Scientist: The target is the copper chaperone PCu(A)C from candidate-phyla bacteria, possibly just one domain of it: MITRRAALAALMLVATGCVHYPSVMDVGGVRLRTENGRAVREGDRARVVFDVVSTGKYGDVITGVFAPVAKEAQLVDATGAPLARYEVPGAATVKFVPDGPHVVLTGLRALTPRETFILTLQFERSGGIGVVTVVE

The starting binder is this nanobody: EVQLQASGGGLVQPGGSLRLSCAASGITLSSYFMSWYRQAPGKQREVVATILRNGIALYQDSVEGRFTISRDMAKNTVYLQMNSLKPEDTAVYFCNAENPSPSWQPYWGQGTQVTVSS

In silico complex, binder last:
Amino acid sequence: MITRRAALAALMLVATGCVHYPSVMDVGGVRLRTENGRAVREGDRARVVFDVVSTGKYGDVITGVFAPVAKEAQLVDATGAPLARYEVPGAATVKFVPDGPHVVLTGLRALTPRETFILTLQFERSGGIGVVTVVE
Amino acid sequence: EVQLQASGGGLVQPGGSLRLSCAASGITLSSYFMSWYRQAPGKQREVVATILRNGIALYQDSVEGRFTISRDMAKNTVYLQMNSLKPEDTAVYFCNAENPSPSWQPYWGQGTQVTVSS
């Protein structure tokens, strides 16, 4: 399982010809990790399923998805319709599953059973969070 | 021709540190997902860390907080700083480059052995 680096709005200092004003985020209120990442191959595409475990007081929002093994990665709902954003509430586990939200990869290179890669979930507050993904 | 040359492995005691290097030629690092993988004897090769094209670093859970992937664009080199090493980190480590396109294939370096034992 891949844990994430907390997104840190840089604190910028002041003064002479260059002002750095850091945006202080309450990163203490968001805690995310992922588990159980699996990619199921379906012809020239793959579905990626996983769990996002949110143990912080506040939630976060997935705004993008990337994979090193696919030209395109798309977050979708249970019907396969694209989702541009997906909220992960605080104090919750969200399961990304074939009959719920999940990720579809297209433009794949050949994937070997049991190979692994890190799928990136881009979060609005936390930045990039990895999903260690095993190809079935 | 793309070449990835991994080095820096060795024998260390538990709790020790090593820095692996992957010198790249034939690619521009910022155009690739660069990863370190490892393979222990009798086991599947597994991803350890990936640095995205924009520089964001991602890690396997078992190494988060202990390992750091980074890159030096001037030297065209990717690093894996490995701290607080454990016997379970013993493996051959491989450097990998991917740039998804309609007909790409992954590039792999030769492995460098890391052994953590008392």

How does it sit on the target?

Colleague: The structures are all modeled, so every effect on binding is a prediction, not a measurement. Numbering runs sequentially along each chain, without an antibody scheme.

The binder's framework and CDR2 lie against the target's strands. Binder Y37 and V47 hydrogen-bond with target T116, while V47, T50 and L58 gather around target I118. At the neighboring target loops, F33 of CDR1 rests against A67 and P68. CDR3 contributes E98, P100, W104 and P106, with E98 forming a salt bridge to target R109.

Scientist: What does L52A do in CDR2?

Colleague: L52 leans on target T120. The mutant comes out ahead in the prediction and becomes the parent sequence, the one further substitutions build on. Alanine makes no lasting contact, while binder W104 gains one with target K71. Trimming the leucine may let the binder settle more comfortably.

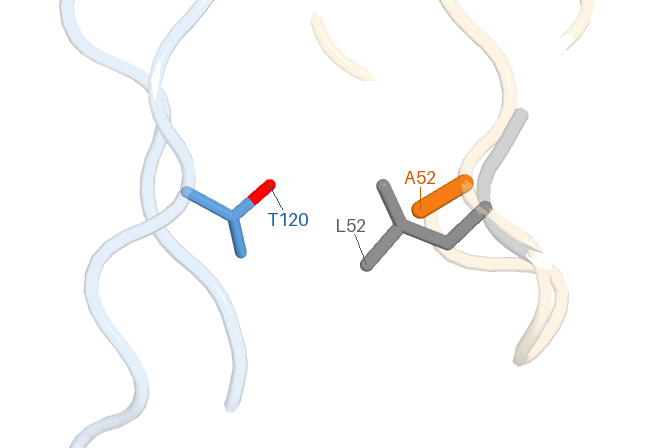
L52A beside target T120, with the old side chain gray, the new one orange and target residues blue. Each close-up shows one of several predicted models, with close polar atoms joined by dashes; a bond that most other predictions lack is treated as absent in the text.

Scientist: And I56R, in the same loop?

Colleague: I56 touches target G128. The prediction is about level, so the parent sequence stays. Arginine reaches target G127 as well as G128, but glycines offer its charge no complementary side chain, which may be why the extra reach adds nothing.

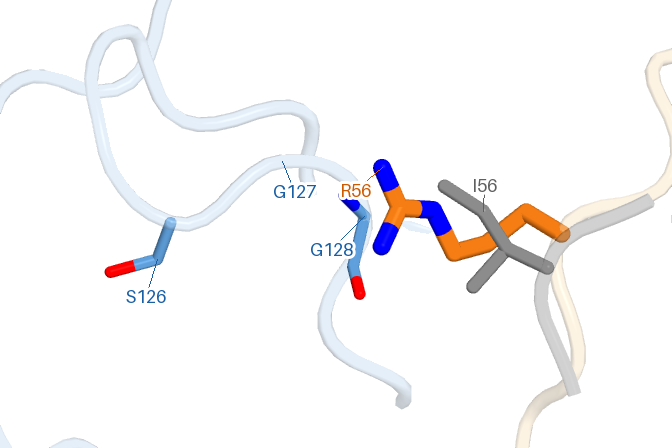
I56R near target S126, G127 and G128.

Scientist: What about F33M in CDR1?

Colleague: In the parent sequence, F33 lies against target F66 and P68. This mutant is far inferior by the score and is dropped. It cannot be placed reliably on the target, so its contacts are unknown. A flexible methionine probably cannot replace a flat ring against aromatic and proline surfaces.

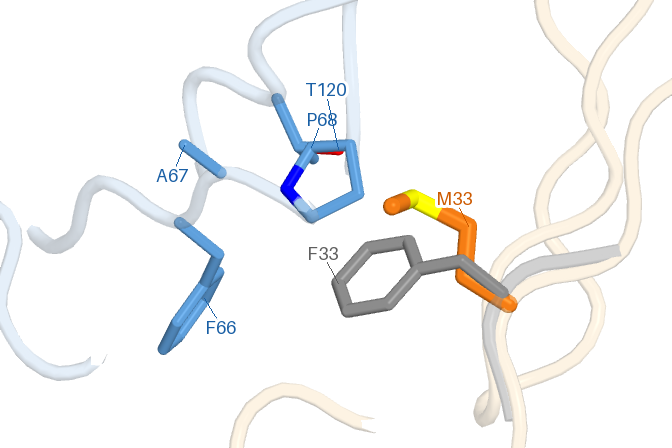
F33M overlaid on the parent sequence's pose, with target F66, A67, P68 and T120.

Scientist: How does L58F fare in CDR2?

Colleague: L58 covers target I118, I129 and G130. The mutant comes out behind in the prediction, so leucine stays. Phenylalanine keeps those partners and adds target T120 and G128, but binder W104 loses target K71. The larger ring may shift the binder at a cost that the added contacts do not repay.

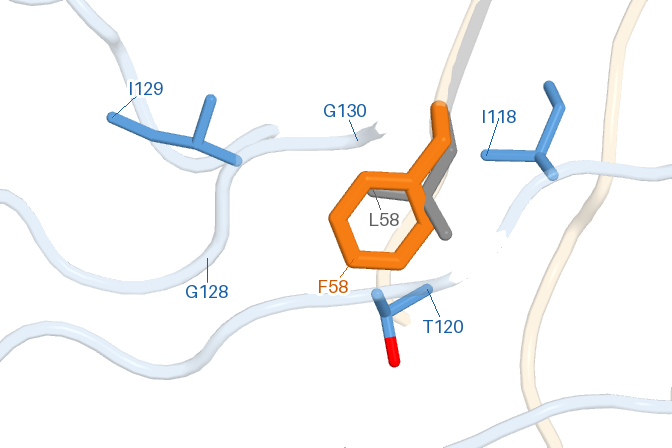
L58F with the old binder overlaid on the new pose, near target I118, T120 and G128 to G130.

Scientist: What happens with F33R?

Colleague: It replaces the ring on target F66 and P68 with a positive side chain. By the score it is inferior, and it is not kept. The binder adopts a different pose, where arginine hydrogen-bonds to the backbone of target E124 and R125 and lies against R125 and G127. It seems to find polar partners instead of filling the ring's hydrophobic site.

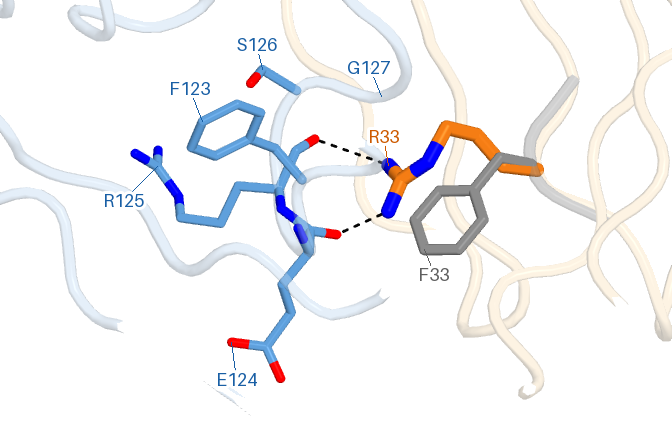
F33R with the old binder overlaid on the new pose, beside target F123 to G127.

Scientist: And P100A in CDR3?

Colleague: P100 meets target P68, A70 and K71. The mutant roughly ties in the prediction, and proline is retained. Alanine touches target V69 and A70, while binder W104 loses target K71 and L108. This stretch apparently tolerates some repacking.

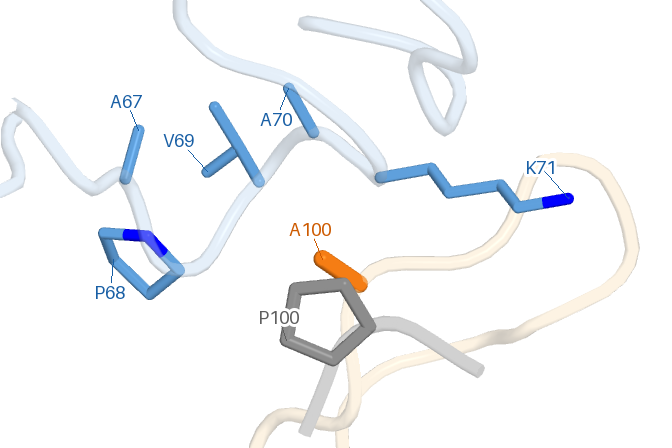
P100A beside target A67 to K71.

Scientist: What does E98L do?

Colleague: Binder E98 rests against target P68 and R109 and pairs with the arginine's charge. The mutant comes out far behind in the prediction and is discarded. No dependable pose emerges. Leucine offers similar bulk without the charge, so the missing salt bridge is a likely cause.

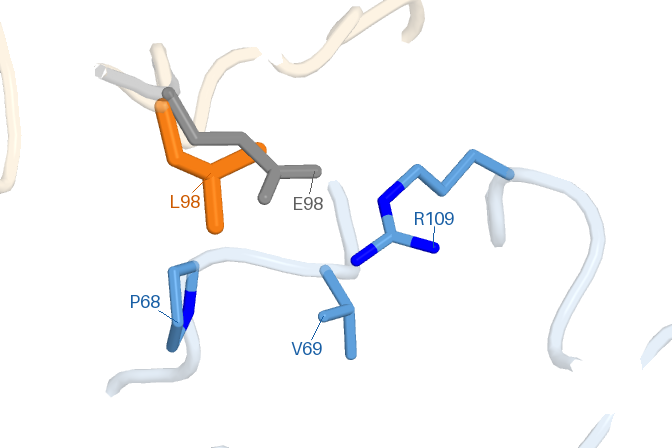
E98L overlaid on the parent sequence's pose, with target P68, V69 and R109.

Scientist: And F33L?

Colleague: This again exchanges the ring that meets target F66 and P68. The mutant is far inferior by the score, so F33 stays. Its placement is too uncertain to describe contacts, but the result suggests that being hydrophobic is not enough here.

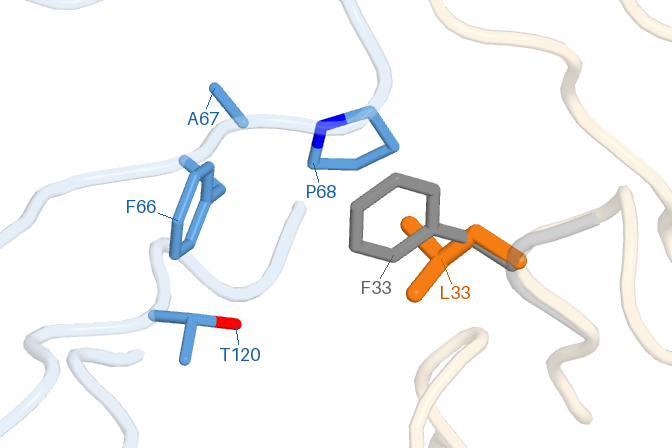
F33L overlaid on the parent sequence's pose, with target F66, A67, P68 and T120.

Scientist: What about S103G in CDR3?

Colleague: S103 has no persistent contact with the target. The mutant is superior by the score, so the parent sequence now carries L52A and S103G. Glycine has no regular partner either, but neighboring W104 trades target K71 for A70. The contacts do not clearly explain the gain. Glycine may permit a backbone shape that suits the loop.

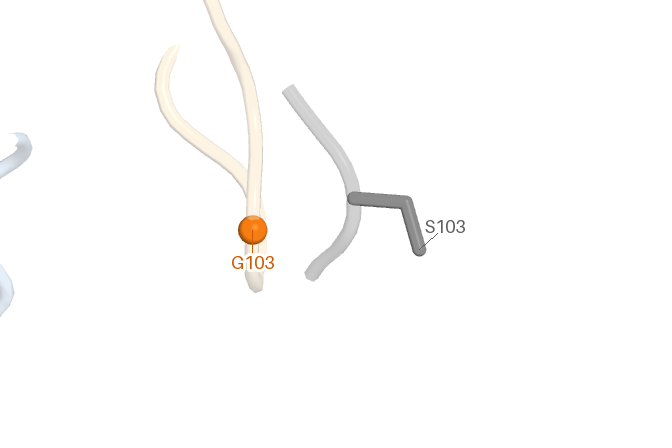
S103G with the old binder overlaid on the new pose, and no target residue close enough to draw.

Scientist: How does Y59T compare, in CDR2?

Colleague: Y59 only grazes target I118 and V132. The prediction is essentially unchanged, and tyrosine stays. Threonine still brushes I118, while binder I56 gains target T120 and binder Q60 loses target V132. The position looks peripheral.

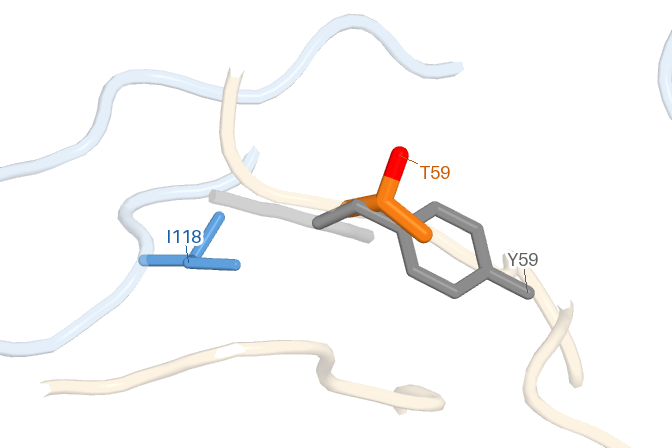
Y59T beside target I118.

Scientist: What happens with E98I?

Colleague: E98 still contacts target P68 and forms its salt bridge with R109. In the prediction this mutant falls far behind, leaving the parent sequence as it is. It has no trustworthy pose. Like leucine, isoleucine presumably leaves the target's arginine without its charged partner.

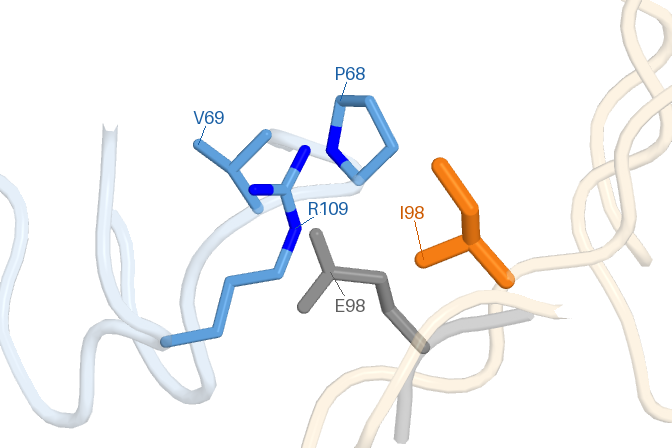
E98I near target P68, V69 and R109.

Scientist: And W104R in CDR3?

Colleague: W104 spreads across target V69, A70, G107, L108 and R109. The mutant is about even by the score and is not adopted. Arginine merely skims target R109. Binder P102 gains target G107, while binder Q60 and P100 lose target V132 and K71, respectively. Those changes do not explain a tie, and the tryptophan may contribute less than its footprint suggests.

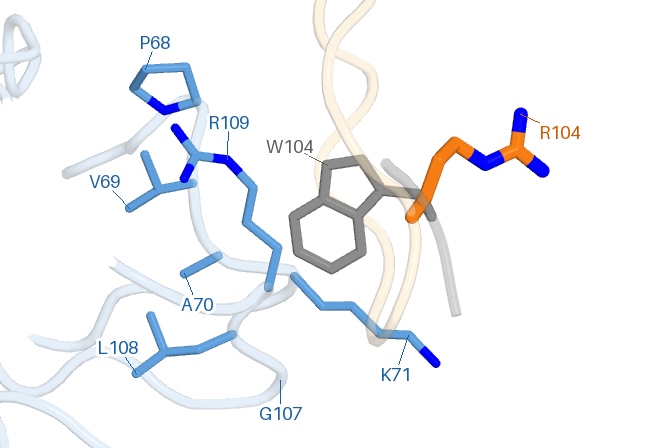
W104R with target P68 to K71 and G107 to R109.

Scientist: What does F33M do now that S103G is present?

Colleague: Here F33 sits against target F66, A67 and P68. The mutant again comes out far behind in the prediction and is set aside. Its pose is unresolved, and the altered CDR3 apparently cannot make up for the missing ring.

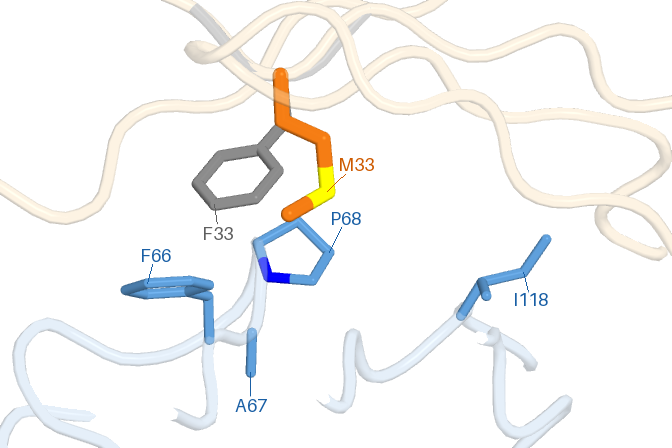
F33M overlaid on the parent sequence's pose, with target F66, A67, P68 and I118.

Scientist: What about E98R?

Colleague: That reverses the charge beside target P68 and R109. By the score the mutant is far inferior, so glutamate stays. No reliable placement is found. Repulsion from R109 may contribute, although the neutral substitutions suggest that losing the glutamate is damaging enough.

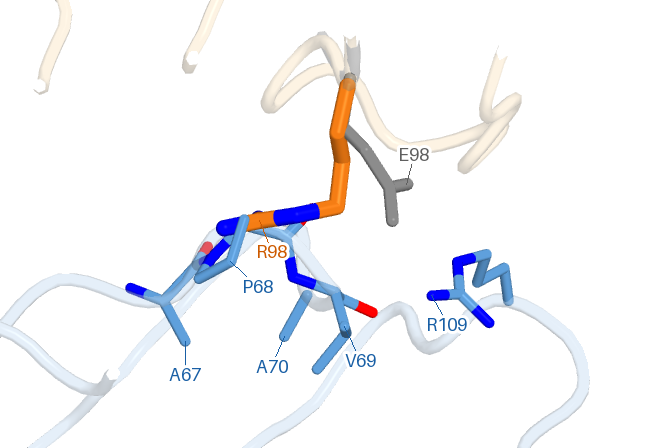
E98R overlaid on the parent sequence's pose, with target A67 to A70 and R109.

Scientist: And F33L on this parent sequence?

Colleague: It removes the ring from target F66, A67 and P68. The prediction puts the mutant far behind, and it is not carried forward. Once more there is no credible pose, consistent with a need for the ring's broad, flat shape.

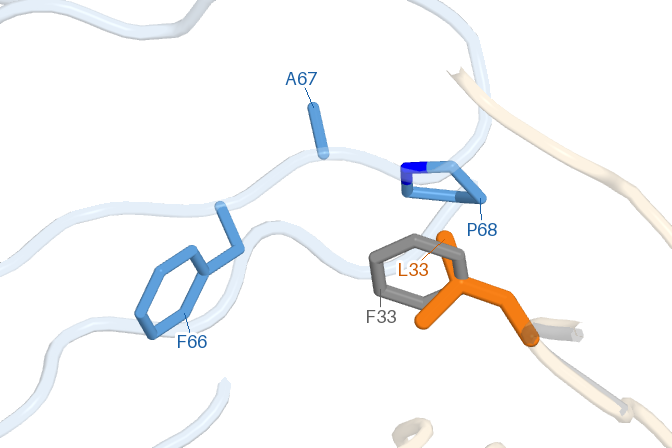
F33L overlaid on the parent sequence's pose, with target F66, A67 and P68.

Scientist: Which design is best overall?

Colleague: The one carrying L52A and S103G is far superior to the start by the score, and its interface is modeled with confidence. Its sequence is: EVQLQASGGGLVQPGGSLRLSCAASGITLSSYFMSWYRQAPGKQREVVATIARNGIALYQDSVEGRFTISRDMAKNTVYLQMNSLKPEDTAVYFCNAENPSPGWQPYWGQGTQVTVSS

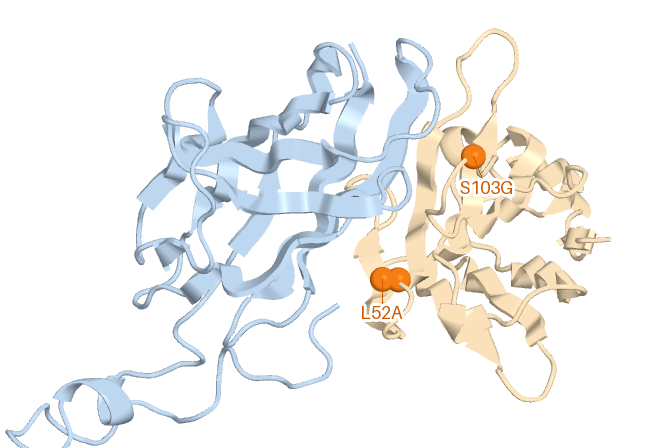
The whole final complex, with the target pale blue, the binder pale orange and the L52A and S103G positions as orange spheres.

Scientist: So what does this target want from a binder?

Colleague: The predictions favor phenylalanine at binder position 33, against target F66, A67 and P68, and glutamate at 98, paired with target R109. An aromatic ring and a negative charge are the likely requirements, though no other aromatic or acidic residue is tested there. They disfavor methionine, leucine or arginine at 33, and leucine, isoleucine or arginine at 98.

Along the target's strands, they prefer leucine to the bulkier phenylalanine at binder position 58. Binder Y37 and V47 keep their hydrogen bonds to target T116, and V47 and T50 still cover I118, but no mutant tests their importance. Binder positions 56, 59, 100 and 104 each tolerate the substitution tried, without gain.

Both predicted improvements come from smaller residues with no lasting target contact, alanine at 52 and glycine at 103. The predictions therefore favor keeping the ring and the salt bridge and making those two positions small, over adding bulk simply to touch more of the target.